# A minibinder for a GCN5-related N-acetyltransferase

The target was a GCN5-related N-acetyltransferase from Ktedonobacteraceae.

Target sequence: MAKIFTSTSGSGTREGLVRAMEANVQETAALWGRVLGCQIHSTPEVDWFLSGTQLSMFNGIIRAQLSTENIDTQIERLLAPFRERDLPMAWLTFPSTTPDNLGKHLLKHGLALDERLPGMAVDLRNLPLDEAPPVGITIKVVENAAEMEQWIYTLSEGSSFPPFVTTLLLDILQRQGYRQSEHYRPYSALRKGRVVGTSLLSPGGGLAGIYNVCTLPEERGRGIGRAVTLAALRSAYARGYHYATLQSSKMGLPIYRRLGFEELCTFEFYFLPASTWQAG

Starting binder sequence: MSNAKINFIKESIRVYYEEPVVPNKIIADWLQKVYDRAKREYPDDDTPEFKELMEILKEAIKEFRKRAAAD

Here is the predicted structure of the unmutated complex.
């Protein structure tokens, strides 16, 4: 696979592409915040939201550009909404996060580094976009509430979501219905009429983000994850995107490398537990 | 297993200890699925964080099976 960089304007530089990848993550995190009914709070220095749930993945700081002056005071001020409500939270850091050593300061304030995820991208023009899904697998874009319900169920099972999270997502769907977005596109892989795999196309930062890729545990090893990822990538190409981006788990990394994704940066997730949870 | 996934599971267990919003059998069944999947997917993980999670899962399974039997 040729490297994805050739010199072009804007996101055609490595640094510009990485900034676009950061924006994609931040906009996708904000999307999930809005799905949960959260207000996204934004200043020149920080973007954050909280859901009020005891799940750190739904409470967090998703962008920070802080000065070094009085950094400890700034950090505690930003943590205050979460501490006051005794909520766990996540603080996301990116190559553009300032100061460069913010993560080291976060550790002193009770956060722990939970994950380093490779930020990956691919030039969509270099992909085998006409590859057929495996025999017996059908790909479908989610078009209505019934299909979205099945997508949520499969995502929940494949990601081991606790039943109360699944119920929360289904309740939101029931109250709001499903409107097919011009931007976000959930894809399902079906086997024998059952949804067995998911993905989500989430545009942001001028890139096509690929998220929520999962396969039911009993259906793994059939190429379903690859097929449902390619579905999102084909859609992105057809919609005029030049690049797709994602953050890979350890399990996903070989799949995305074989698809032609290259690692360009690392994103880090810092975790603050709730104090009552720490006591337990 | 990543610390993010470990923390998500621990947070979820804590929610159920504080406010079981579904039948105890459903909670116990979910905990068993998580335990079995973790053993299968991470057979060589011997980090302290993973070992702690597996013990927490074992204790939670016992507790919610006990609660389900009392229902």
């Amino acid at each position: 696979m040729a490297k994805i960089f050739t010199s072009t304007s804007g996101s055609g530089t490595r640094e510009g592409l990485v900034r676009a990848m950061e924006a994609n993550v931040q906009e996708t995190a904000a999307l999930w915040g809005r799905v949960l009914g959260c207000q996204i709070h934004s200043t020149p220095e920080v973007d954050w939201f909280l859901s009020g749930t005891q799940l750190s993945m739904f409470n967090g700081i998703i962008r920070a550009q802080l000065s070094t002056e009085n950094i400890d005071t700034q950090i505690e001020r930003l943590l205050a909404p979460f501490r006051e409500r005794d909520l766990p939270m996540a603080w996301l850091t990116f190559p553009s996060t300032t100061p460069d050593n913010l993560g080291k300061h976060l550790l002193k304030h009770g956060l722990a580094l939970d994950e380093r995820l490779p930020g990956m991208a691919v030039d969509l023009r270099n992909l085998p976009l006409d590859e057929a899904p495996p025999v017996g697998i059908t790909i479908k874009v989610v078009e209505n509430a019934a299909e979205m319900e099945q997508w949520i169920y499969t995502l929940s099972e494949g990601s081991s979501f606790p039943p109360f999270v699944t119920t929360l997502l289904l309740d939101i769907l029931q109250r709001q219905g499903y409107r097919q977005s011009e931007h976000y596109r959930p894809y399902s892989a079906l086997r024998k009429g059952r949804v067995v795999g998911t993905s989500l196309l989430s545009p942001g930062g001028g890139l096509a983000g690929i998220y929520n890729v999962c396969t039911l545990p009993e259906e793994r090893g059939r190429g379903i994850g690859r097929a449902v990822t390619l579905a999102a990538l084909r859609s992105a190409y057809a919609r005029g995107y030049h690049y797709a981006t994602l953050q890979s788990s350890k399990m996903g990394l070989p799949i995305y490398r074989r698809l032609g994704f290259e690692e360009l940066c690392t994103f880090e997730f810092y975790f603050l537990p709730a104090s009552t949870w720490q006591a337990g | 297993m990543s610390n993010a996934k470990i923390n998500f599971i621990k947070e979820s267990i804590r929610v159920y200890y504080e406010e079981p919003v579904v039948p105890n059998k459903i909670i116990a069944d979910w905990l068993q699925k998580v335990y079995d999947r973790a053993k299968r997917e991470y057979p060589d993980d011997d980090t302290p964080e993973f070992k702690e999670l597996m013990e927490i899962l074992k204790e939670a399974i016992k507790e919610f099976r006990k609660r389900a039997a009392a229902d």

All structures and effects on binding described here were computed, not measured.

## Helices 1 and 2 and the loop between them

The first candidate combined the binder changes N3K and W30Y. N3, in helix 1, rested against target D114. W30, in helix 2, lay on target F161, P162 and P163 and hydrogen-bonded to the backbone of S160 and F161. Predicted affinity fell sharply, and the binder could not be placed reliably. Tyrosine may be unable to match the indole's combination of breadth and bonding geometry, although N3K could also have been responsible.

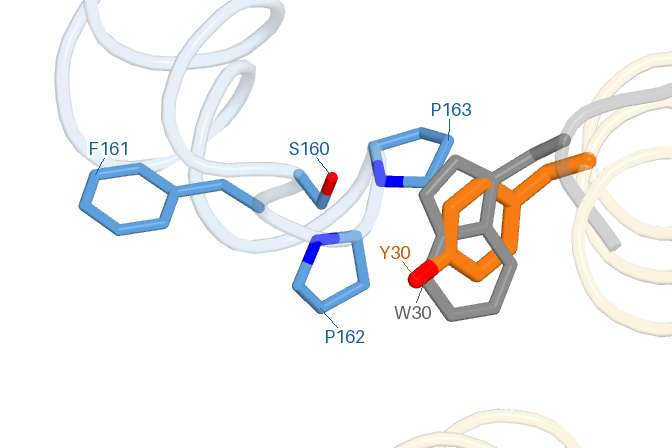
W30Y beside target S160, F161, P162 and P163, with the old side chain gray, the new one orange and the target's residues blue. In every panel, a dashed line is a polar contact in that particular model; the text counts only contacts that most of the models share.

Next came K33E and R37Y, both in helix 2. K33 formed a salt bridge with target E157, while R37 hydrogen-bonded to target S160 and the backbone of E157 and G158. The pair was predicted to destabilize the complex severely, leaving no dependable binding mode. Removing positive charge and placing an acid near target E157 plausibly turned attraction into repulsion.

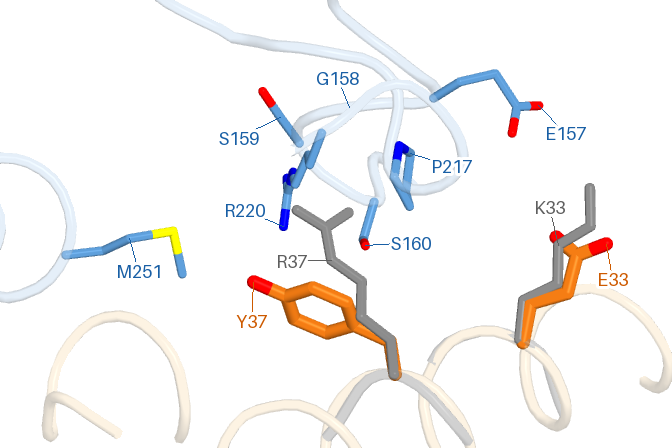
K33E and R37Y laid onto the earlier pose, near target E157, S160, P217 and R220.

V22D altered a binder loop residue that had no lasting contact with the target. Computed binding went far down, and the binder's position became uncertain. The contacts offered no explanation.

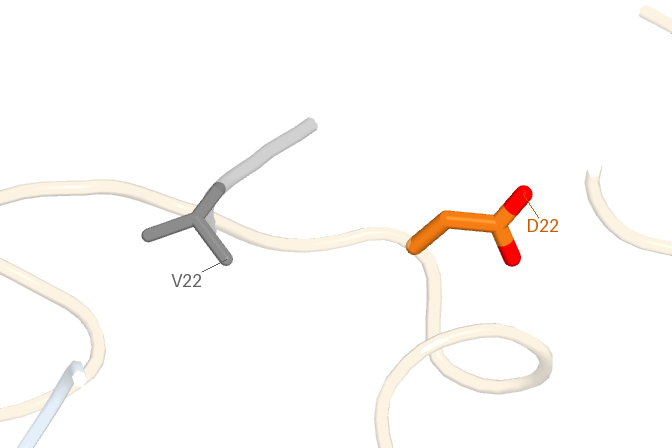
V22D laid onto the earlier pose, with no target residue close enough to draw.

F8Y added a hydroxyl to a helix 1 ring nestled among target L55, M57, F161 and P162. Predicted affinity fell steeply, with no trustworthy model of the complex. This nonpolar pocket probably had no room or hydrogen-bonding partner for the hydroxyl.

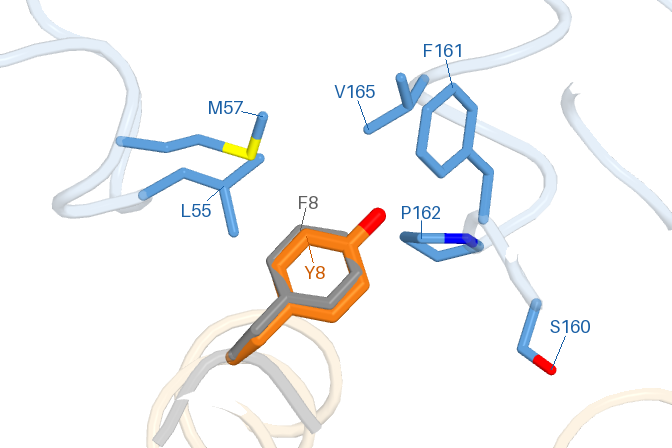
F8Y among target L55, M57, F161 and P162.

## Helix 3

M54K replaced a binder methionine that made no regular contact with the target. The change was predicted to stabilize the complex, and this candidate became the incumbent, the design to which further changes were made. K54 also stayed clear of the target, but binder I13 now touched target W277. The benefit was presumably indirect, perhaps through the way the binder's helices settled together.

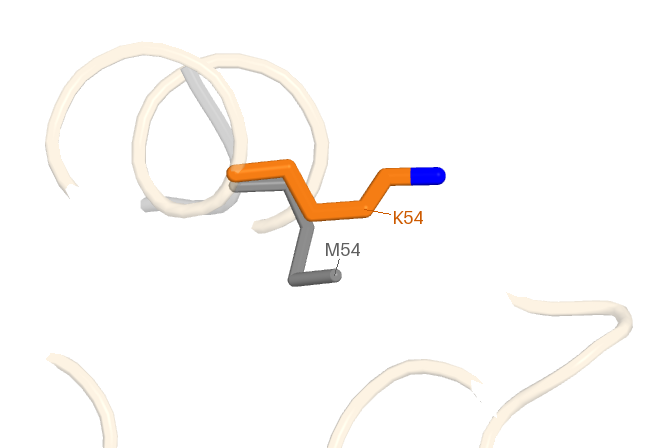
M54K, with no target residue close enough to draw.

## Helix 1 and the flanking loops

E11F and S12K were tried together in helix 1. E11 lay against target L55, S56 and P88, hydrogen-bonding to the side chain and backbone of S56, and S12 touched target P162. Computed binding dropped heavily, and no convincing arrangement emerged. Phenylalanine could not have kept those hydrogen bonds, and lysine may have crowded the proline, but their effects were not separated.

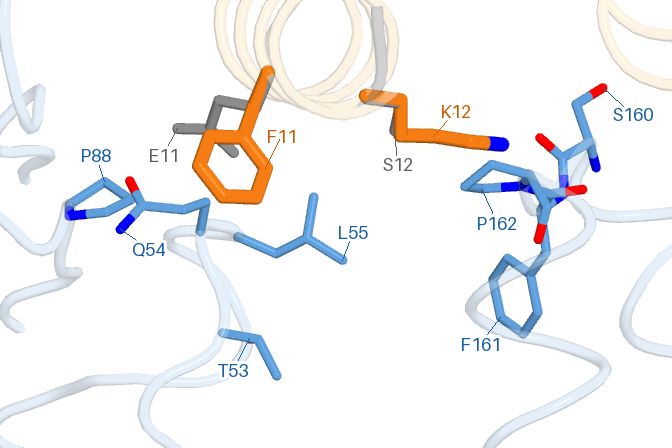
E11F and S12K laid onto the earlier pose, near target L55, P88 and P162.

V22D was then made in the K54 background, where the loop valine still lacked a regular target partner. Predicted affinity fell far below the incumbent's. The binder had no reliable placement, and the cause remained unclear.

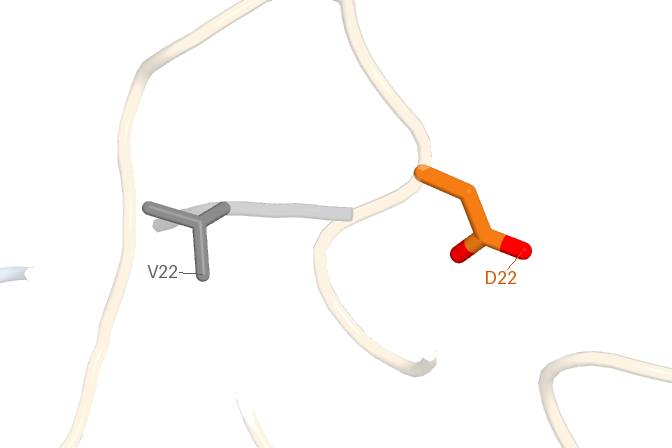
V22D overlaid on the earlier pose, with no target residue near enough to show.

Another candidate paired N3D, at the contact with target D114, with F8Y, in the pocket lined by target L55 and M57. It was predicted to destabilize the complex greatly and gave no credible binding mode. Aspartate may have repelled D114, but F8Y alone had already produced such a loss, so little could be learned about N3D.

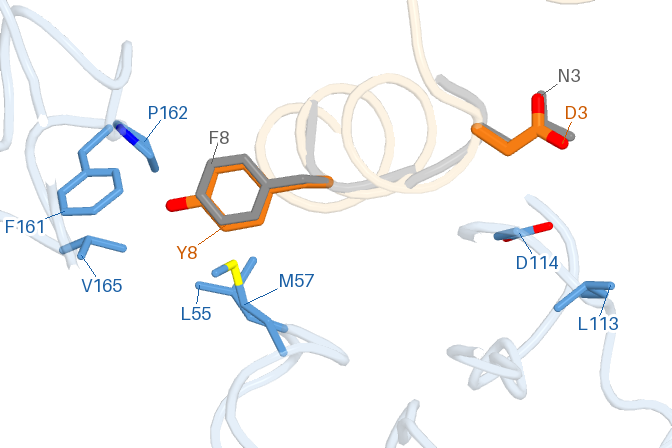
F8Y and N3D laid onto the earlier pose, near target L55, M57, D114 and F161.

S12L enlarged the small binder residue lying against target P162. Computed binding went down sharply, and the modelled complex was unreliable. Both leucine and the earlier lysine were much larger than serine, suggesting that space here was tight.

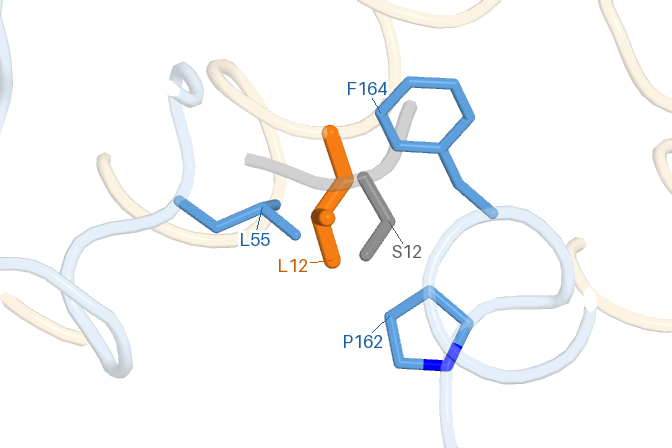
S12L beside target L55, P162 and F164.

F8Y was next applied by itself to the K54 incumbent, at the ring contacting target L55, M57, F161 and P162. Predicted affinity again fell steeply, with the binder's placement unresolved. The repetition strengthened the inference that this pocket preferred a wholly nonpolar ring.

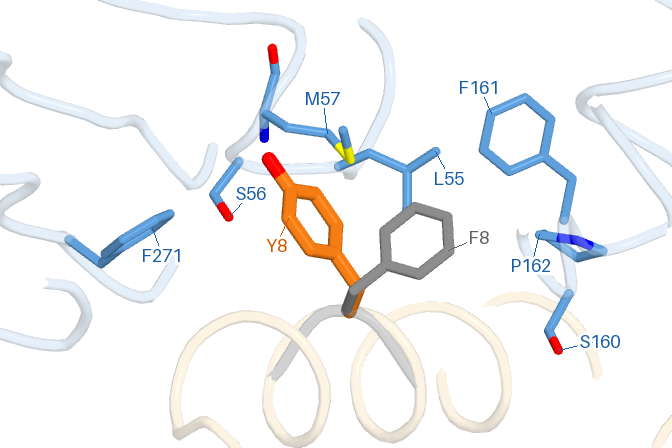
F8Y laid onto the earlier pose, among target L55, M57, F161 and P162.

S2N changed a residue in the binder's N-terminal loop that hydrogen-bonded to target E115. Computed binding went down by a wide margin. Yet N2 kept the hydrogen bond and also pressed against E115. Farther away, binder R14 lost a salt bridge with target D86, but the contacts did not clearly account for so large a loss.

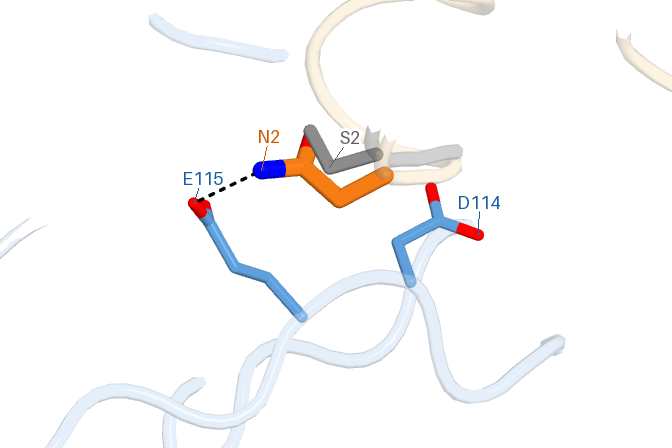
S2N beside target D114 and E115.

## The rim of the interface

E18Q and R40K came as a pair. E18, in helix 1, had no persistent target contact, and R40, in helix 2, only grazed target P217. Predicted affinity rose, making this candidate the incumbent.

Q18 brushed target Q54 and T276, while K40 made no lasting contact. Binder K33 now also lay against target E157, and binder R37 gained a salt bridge to it while giving up its bond to the backbone of target G158. Binder I13 lost its contact with target W277, and binder R14 its salt bridge with target D86. Closer engagement of E157 may have outweighed these losses, although neither change could be credited alone.

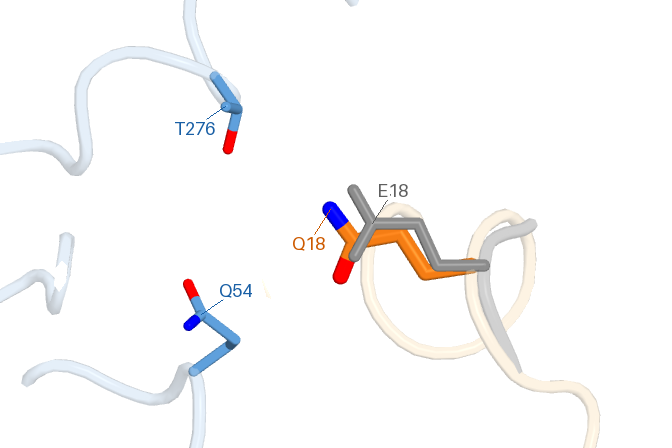
E18Q near target Q54 and T276.

K10R exchanged one positive side chain for another in helix 1, where K10 rested on target W277. Computed binding was essentially unchanged, and the incumbent kept K10. Arginine made the same contact, so either long side chain seemed able to lie along the indole.

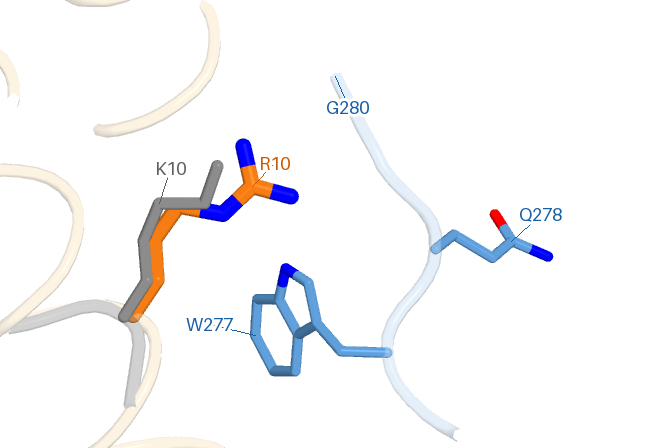
K10R beside target W277, Q278 and G280.

## Around target E157 and F164

V22D was now made in the design carrying Q18, K40 and K54, whose valine still had no steady hold on the target. This time the change was predicted to stabilize the complex, and the candidate took over as incumbent. D22 hydrogen-bonded to the backbone of target F164, which valine's side chain could not do.

The contrast with the earlier V22D candidates suggested a dependence on background. E18Q may have made the aspartate acceptable by removing a nearby negative charge, but it was never tested apart from R40K.

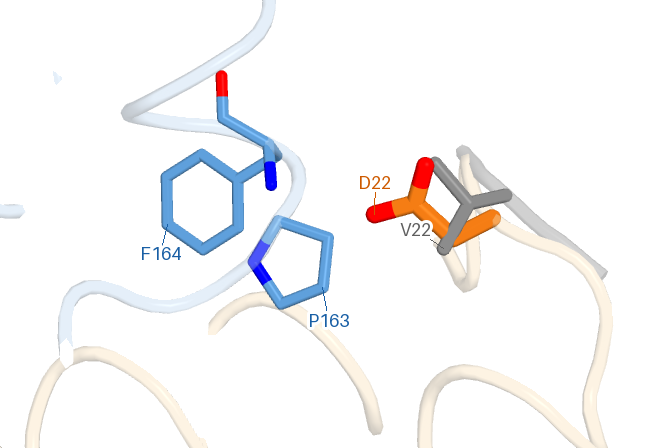
V22D beside target P163 and F164.

R37K kept the positive charge at a helix 2 position where arginine bound the side chain and backbone of target E157, hydrogen-bonded to target S160 and lay against target P217. Predicted affinity fell sharply. K37 made only glancing contact with E157, and a new contact between binder V15 and target Q54 did not compensate. Lysine probably lacked the reach and the multiple hydrogen-bond donors of arginine's guanidinium group.

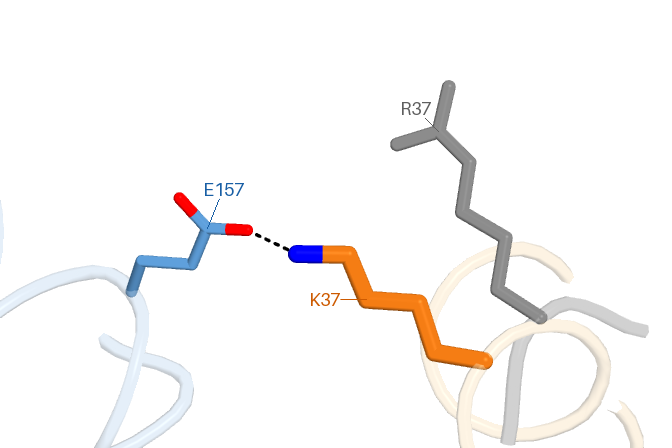
R37K near target E157, with the old binder laid onto the new pose.

D22A removed the binder carboxylate that bonded to the backbone of target F164. Computed binding went down, so D22 was retained. A22 had no stable target contact, although neighboring binder V21 now touched F164. The loss supported the idea that the hydrogen bond was useful in this background.

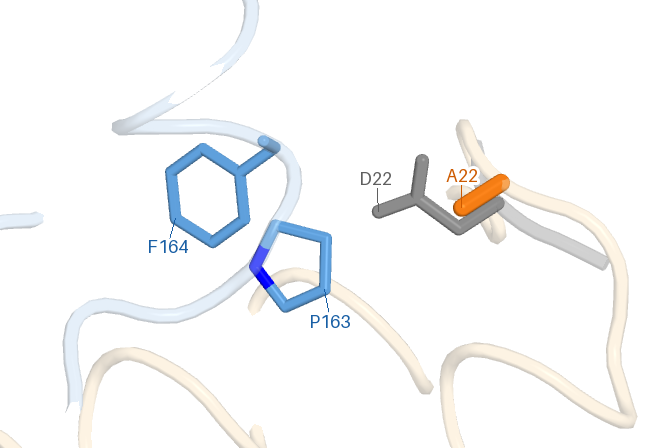
D22A beside target P163 and F164.

## What the target wants from a binder

The best design carried E18Q, V22D, R40K and M54K, and its predicted affinity was far above that of the start.

Final binder sequence: MSNAKINFIKESIRVYYQEPVDPNKIIADWLQKVYDRAKKEYPDDDTPEFKELKEILKEAIKEFRKRAAAD

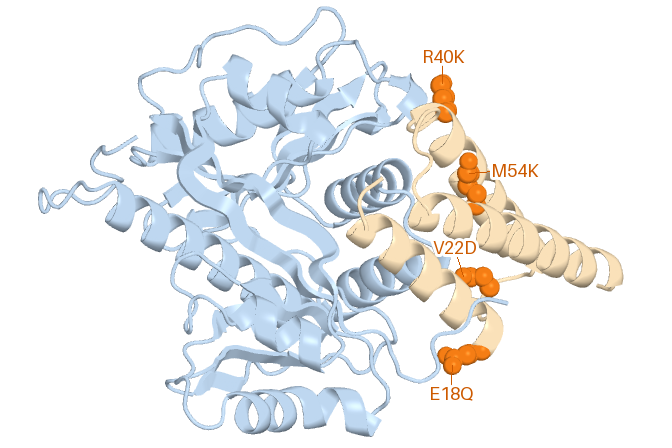
The final complex, with the target pale blue, the binder pale orange and the side chains that differ from the start as orange spheres.

The predictions favored a nonpolar core around target F161 to F164. Binder F8 filled the pocket beside target L55 and M57, and a small residue at binder position 12 suited target P162. Binder W30 and Y16 combined aromatic packing with hydrogen bonds to the target backbone, although W30 was never changed alone and Y16 was not changed at all.

Around this core, the models favored well-placed polar groups: binder E11 at target S56, and binder K33 and especially R37 at target E157. Aspartate at binder position 22 helped by reaching the backbone of target F164, but only once Q18 and K40 were present. Lysine was preferred to methionine at binder position 54, away from the interface, and either lysine or arginine served at position 10.

The predictions argued against tyrosine at binder position 8, bulk at 12, asparagine at 2 and lysine at 37. Even changes that preserved a ring, a charge or a hydrogen bond could carry a large predicted cost.